A minibinder against ribosomal silencing factor RsfS

The starting design is a 93-residue minibinder that lays its first and fourth helices across ribosomal silencing factor RsfS from an unclassified Candidatus Margulisiibacteriota bacterium. All structures and binding effects described here are computed, not measured.

Target: MLKTEELIEIITNEAEALKANEIEVYDVSKQSNIVDYFIICSGTSNVHVESIANRISDKLREVHEKVSLDGTKSSKWIVIDVGPVMVHVMGVEERSKYNLEQIWKNSSIIYH

Starting design: QDELDSTLETLQLFLETMMKNSGIDVDEYKKKIKKVFDKFKNSSDKDYKTLAEIAKEEFGDEELDDEEKELLEFFLIFLKILFRRLRRLERRR

In silico complex, binder last:
């Protein structure tokens, strides 16, 4: 199993490679017992969201991580569950609408 | 136990945030959410399928508009993921 820092680096690098928008990493371990890191990024279309999520999950599986990927039928929102990290890949409109980042307003922000 | 309570708190926080930001009246659904969690805590099985069934019964989709239906879809995804993580923690005890 990879260290958490290595997981985050892989996830952010693959998201950047596909030009995901506004990649943010939150350390939420002091606010949650279930998740340590919340990563969020956005795509400009449902196809782009799918591509980002599939790229991340494929890379993580190549390095032998157990990855679960769940998304809406429209692919406007896909969640990747890997170790202590939960990754949200959302459409730009859906991300702005729901503003899930506000839940973690008191968390440390890690920007690559 | 503490992990279950933390999981339900996380679910409630996500759901209330999404409702508030979608312009949905959070107070209208608060009682239903509490009822779902209370029924689940009193159930014999503490798994994802049981909670999903209780939630579906309480919220029924025939009175939901398109936005509320989309929100329910997102919520069910979170429910599945958080309970998978909860079961992982329970195996370690």
């Amino acid at each position: 199993m990879l260290k958490t820092e290595e997981l985050i680096e892989i996830i952010t690098n693959e998201a950047e490679a596909l030009k995901a928008n506004e990649i943010e990493v939150y350390d939420v371990s002091k606010q949650s017992n279930i998740v340590d890191y919340f990563i969020i990024c956005s795509g400009t279309s449902n196809v782009h969201v799918e591509s980002i999520a599939n790229r991340i999950s494929d890379k993580l599986r190549e390095v032998h991580e157990k990855v679960s990927l769940d998304g809406t039928k429209s692919s406007k929102w896909i969640v990747i569950d890997v170790g202590p990290v939960m990754v949200h890949v959302m459409g730009v409109e859906e991300r702005s609408k729901y503003n899930l980042e506000q839940i973690w307003k008191n968390s440390s922000i890690i920007y690559h | 136990q503490d992990e279950l309570d933390s999981t339900l708190e996380t679910l409630q926080l996500f759901l209330e945030t999404m409702m508030k930001n979608s312009g949905i009246d959070v107070d209208e659904y608060k009682k239903k959410i509490k009822k779902v969690f209370d029924k689940f805590k009193n159930s014999s099985d503490k798994d994802y399928k049981t909670l999903a069934e209780i939630a579906k019964e309480e919220f029924g989709d025939e009175e939901l508009d398109d936005e509320e239906k989309e929100l329910l879809e997102f919520f069910l995804i979170f429910l599945k993921i958080l309970f998978r993580r909860l079961r992982r923690l329970e195996r370690r005890r």

On the binder's first helix, Leu13, Phe14, Thr17 and Met18 cover a largely nonpolar target patch that includes Leu100, Ile103 and Trp104. The fourth helix crosses the target's strands, offering Lys80, Arg84, Arg85 and Arg88 to the target's acidic Asp70 and Asp81. Each substitution is made in the working design, the best binder so far.

S22G+F74Y+R84S leaves predicted affinity about the same. Binder Tyr74 keeps the phenylalanine's contacts, and Gly22 stays peripheral. Ser84 gives up salt bridges to target Asp70 and Asp81, which suggests that they are dispensable or offset by new contacts elsewhere.

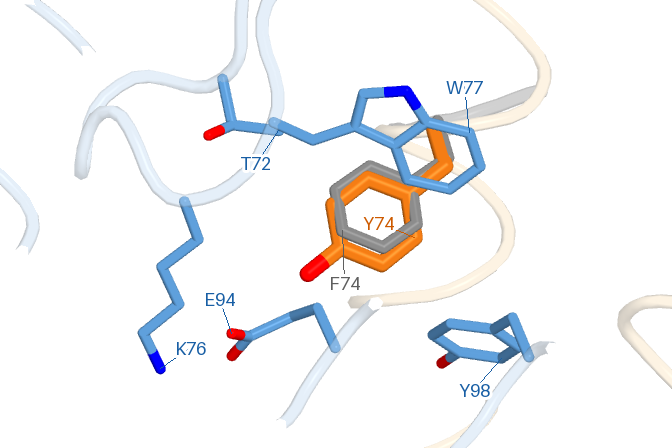
F74Y near target Trp77 and Tyr98, with the old side chain gray, the new one orange and target residues blue. Dashes in these pictures mark polar contacts in a single prediction; the text follows the consensus of the predictions, so the two can differ.

With F74Y+L89T, predicted binding is essentially unchanged. Either ring at binder position 74 rests against target Thr72, Trp77 and Tyr98, so the hydroxyl appears to add little. Thr89 loses only a glancing contact with target Asn33.

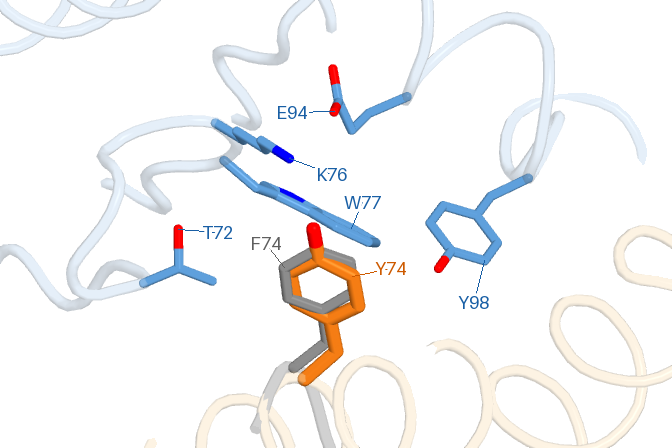
F74Y among target Thr72, Trp77 and Tyr98.

T10F+F14R+R84H is predicted to destabilize the complex greatly, and the binder can no longer be placed reliably. Arginine would bring charge to where Phe14 meets target Phe38, Ile103 and Trp104. That is a plausible cause, but it cannot be separated from the other two substitutions.

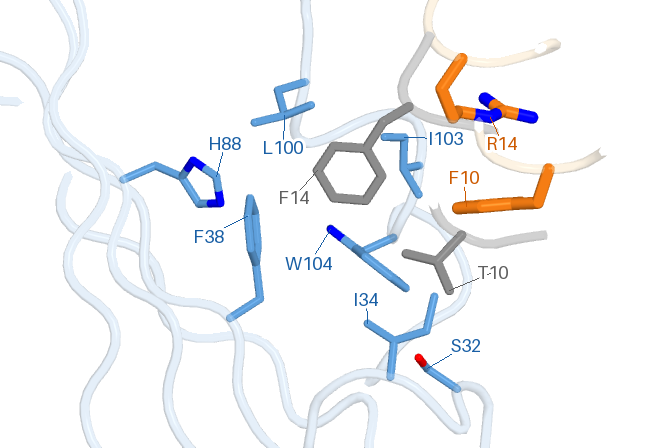
F14R and T10F with target Ile34, Phe38, Ile103 and Trp104.

Predicted affinity decreases with F14Y+S22D. Binder Tyr14 gains a hydrogen bond to target Trp104 but leaves Phe38, while Asp22 forms a salt bridge with target Lys97. The new polar contacts may not repay the cost of stripping water from these groups.

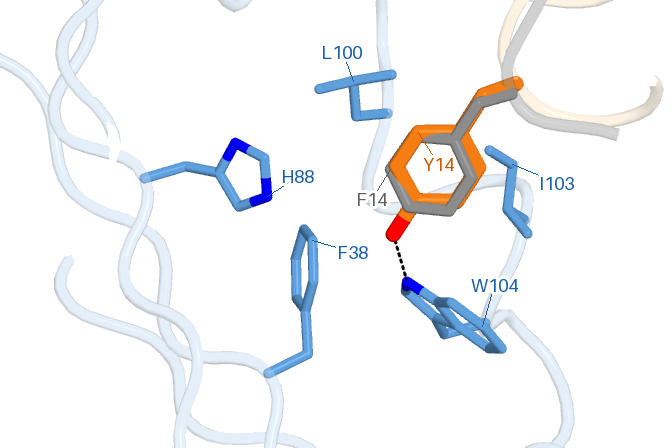
F14Y beside target Phe38, Ile103 and Trp104.

For N21Y+R85I+R88K, predicted binding is much weaker, and no dependable model of the complex emerges. In the working design, Asn21 hydrogen-bonds to target Gln102 and the Tyr98 backbone, and both arginines pair with target Asp81. Disturbing both polar sites at once may be too costly.

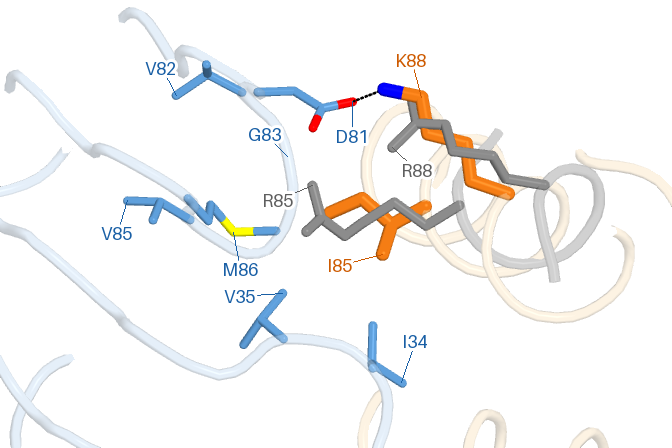
R85I and R88K with target Ile34, Asp81 and Gly83.

E3F increases predicted affinity and enters the working design. The glutamate only grazes target Ile34, whereas the phenylalanine lies against neighboring Asn33. A broad, uncharged ring probably covers this loop better than a carboxylate that prefers water.

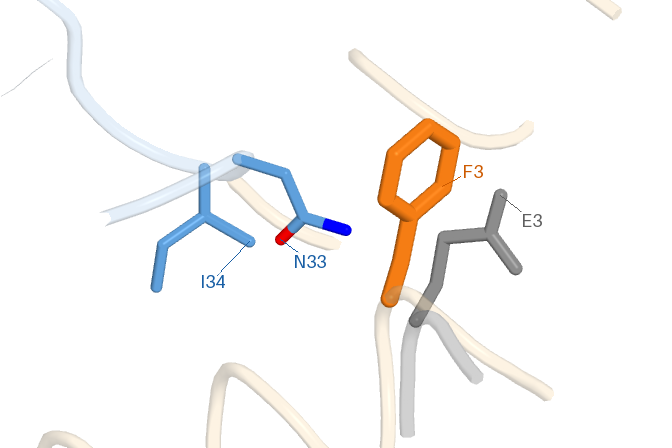
E3F at target Asn33 and Ile34.

L89K is predicted to destabilize the complex. Binder Leu89 now rests on target Ile34, and lysine finds no lasting contact in its place. Loss of that packing is the likely cost.

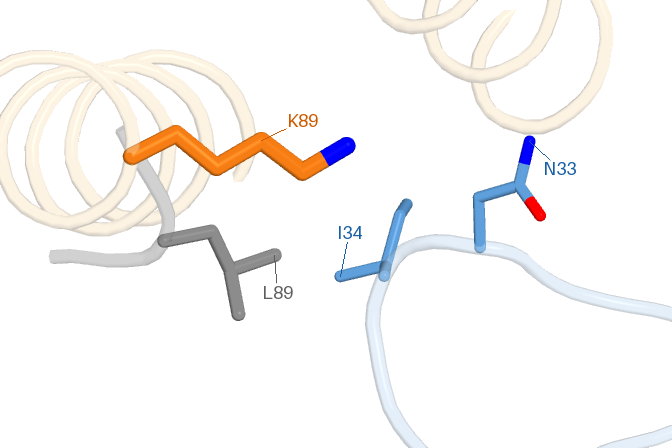
L89K near target Asn33 and Ile34.

With T17N+F78Y, predicted affinity decreases sharply. Binder Asn17 trades packing against target Gln102 for hydrogen bonds to the backbone of Tyr98 and Asn99. Tyr78 still meets target Met86 and His88. Burying extra polar groups may be unfavorable, but the contacts single out neither substitution.

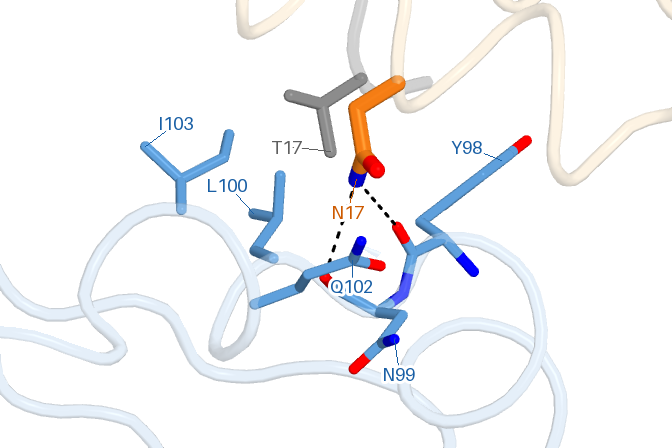
T17N with target Tyr98, Asn99, Gln102 and Ile103.

N21L makes predicted binding much weaker. The asparagine lies against target Tyr98 and hydrogen-bonds to its backbone. Leucine is similar in size but cannot make that bond and only brushes the surface, which points to the amide as an anchor.

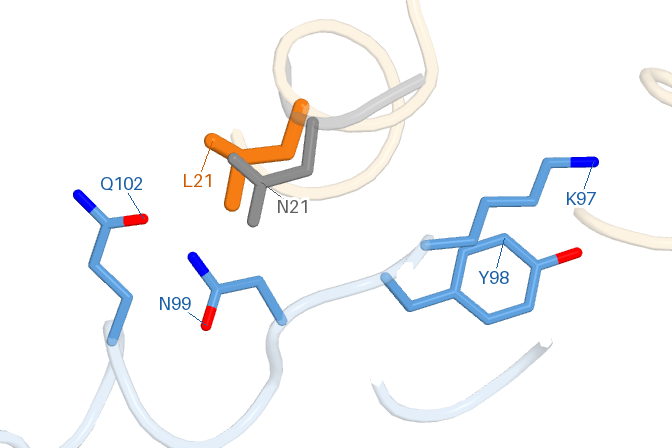
N21L beside target Tyr98, Asn99 and Gln102.

F78N is predicted to stabilize the complex and is carried forward. The phenylalanine presses on target Met86 and His88, which asparagine scarcely reaches. Meanwhile binder Thr17, Leu71 and Ile77 gain contacts with target Leu100, Tyr98 and Trp77, respectively. Removing the ring may let both helices settle more favorably.

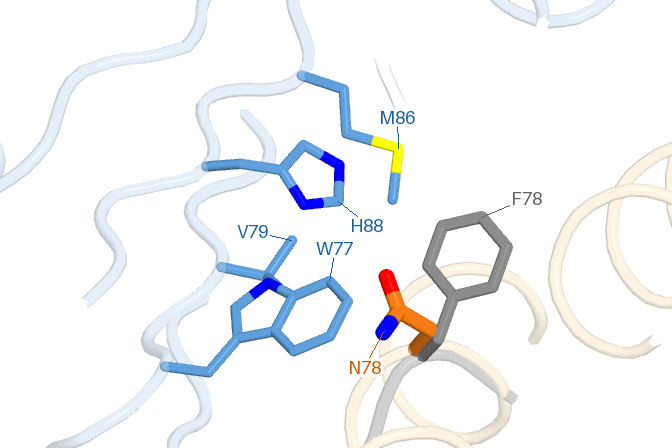
F78N facing target Trp77, Val79, Met86 and His88.

N21E+F74I+R84Y brings a large decrease in predicted affinity. Binder Glu21 lacks the asparagine's hydrogen bonds, Ile74 reaches less of the target than phenylalanine, and position 84 stays marginal. The result echoes N21L, although all three substitutions could contribute.

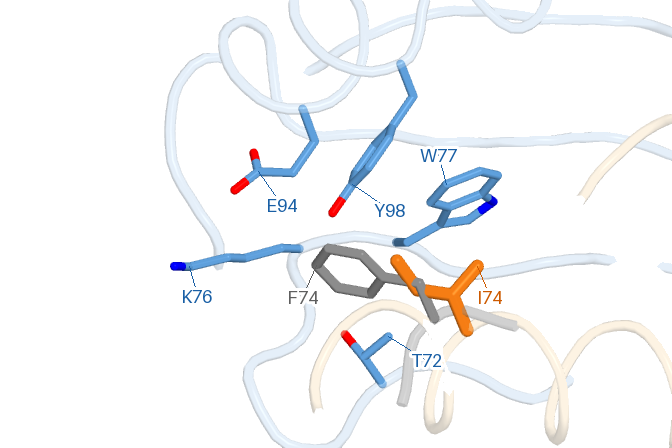
F74I among target Thr72, Lys76, Trp77, Glu94 and Tyr98.

Predicted binding is stronger with F74H+I81V, and both join the working design. Binder His74 keeps target Trp77 and Tyr98 while releasing Thr72, Lys76 and Glu94. Val81 leaves target Ser68 and Leu69, retains Val79 and picks up Met86. Smaller side chains may fit the strands better, though neither can be credited alone.

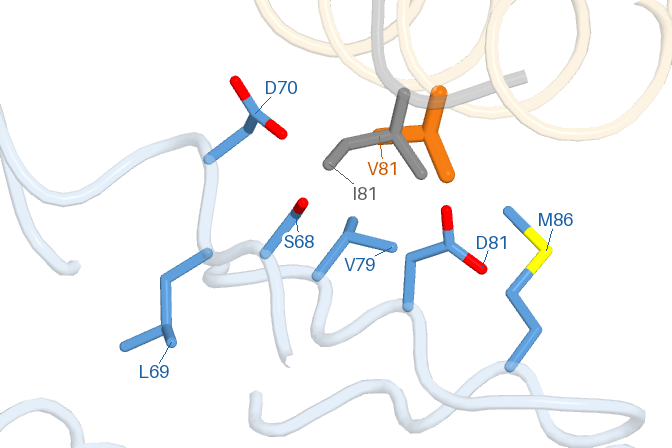
I81V with target Ser68, Asp70, Val79 and Met86.

R85F has little effect on predicted affinity and is not kept. The arginine makes a salt bridge with target Asp81 and hydrogen bonds to the backbone of Ile34, Gly83 and Val85. Phenylalanine instead spreads over target Val35, Asp81, Pro84, Val85 and Met86, apparently an even exchange of polar bonds for packing.

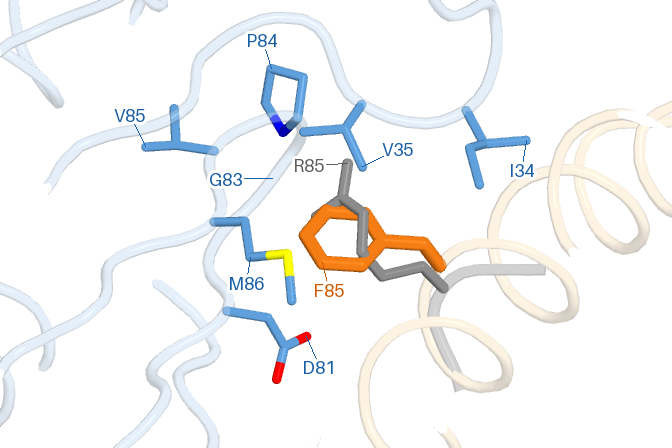
R85F among target Val35, Asp81, Pro84 and Met86.

L89K, made in the present working design, leaves predicted binding about level and is set aside. This time lysine holds the contact with target Ile34, presumably through its hydrocarbon stem, which may explain why the earlier penalty disappears.

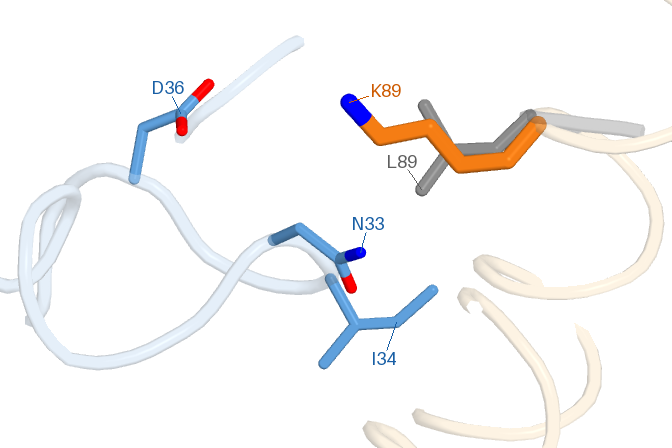
L89K with target Asn33, Ile34 and Asp36.

F14T is predicted neither to stabilize nor to destabilize the complex appreciably, so Phe14 stays. Threonine retains target Ile103 but loses Leu100 and Trp104, while binder Phe3 gains target Ile34. A large ring at position 14 seems unnecessary in this setting.

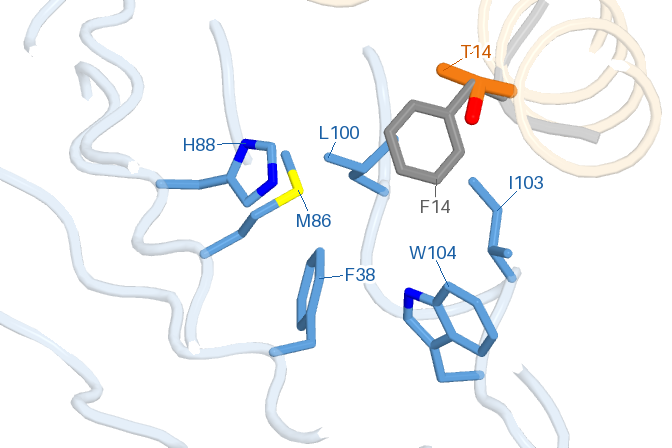
F14T beside target Leu100, Ile103 and Trp104.

With T10L+R85F+L89K, predicted affinity increases, and all three are retained. Where threonine hardly meets the target, Leu10 spans target Ile34 and Trp104. Binder Phe85 and Lys89 also touch Ile34, as do Phe3 and Thr7. Because R85F and L89K are each neutral alone, the gain probably comes from Leu10 or its cooperation with them.

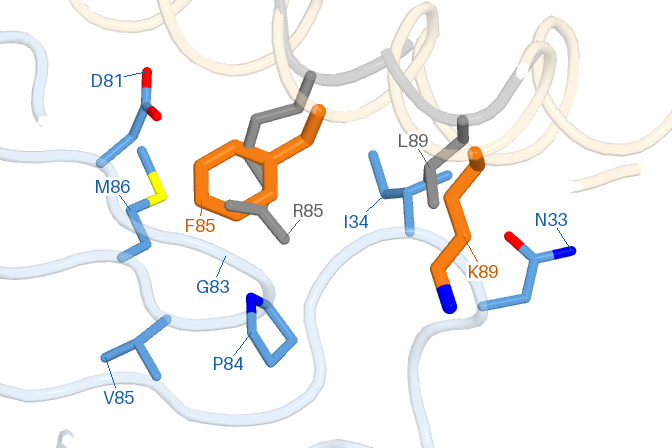
R85F and L89K with target Ile34, Asp81, Pro84 and Met86.

This design, E3F+T10L+F74H+F78N+I81V+R85F+L89K, is the best overall, with a confidently modelled interface and much stronger predicted binding than the start.

Final design: QDFLDSTLELLQLFLETMMKNSGIDVDEYKKKIKKVFDKFKNSSDKDYKTLAEIAKEEFGDEELDDEEKELLEHFLINLKVLFRFLRRKERRR

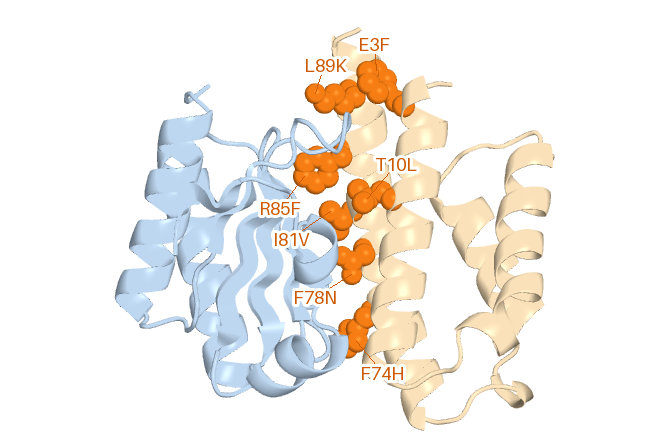
The final complex, with the target pale blue, the binder pale orange and side chains that differ from the start as orange spheres.

The predictions favor a binder that covers the target's Asn33 and Ile34 loop with nonpolar side chains, including phenylalanine at binder position 3 and, alongside Phe85 and Lys89, leucine at 10. The clearest polar requirement is binder Asn21, bonded to the backbone of target Tyr98. Between these sites, binder positions 13, 14 and 17 pack around target Ile103, with either phenylalanine or threonine serving at 14.

Over the target's strands, the predictions favor modest bulk: asparagine at binder position 78, and histidine at 74 together with valine at 81. Binder Lys80, Arg84 and Arg88 complement target Asp70 and Asp81, although not every salt bridge appears necessary. The predictions argue against replacing Asn21, keeping a large ring at 78, or losing contact with target Ile34. Arginine or tyrosine at binder position 14 and asparagine at 17 also warrant caution, though each appears only in combination with other substitutions.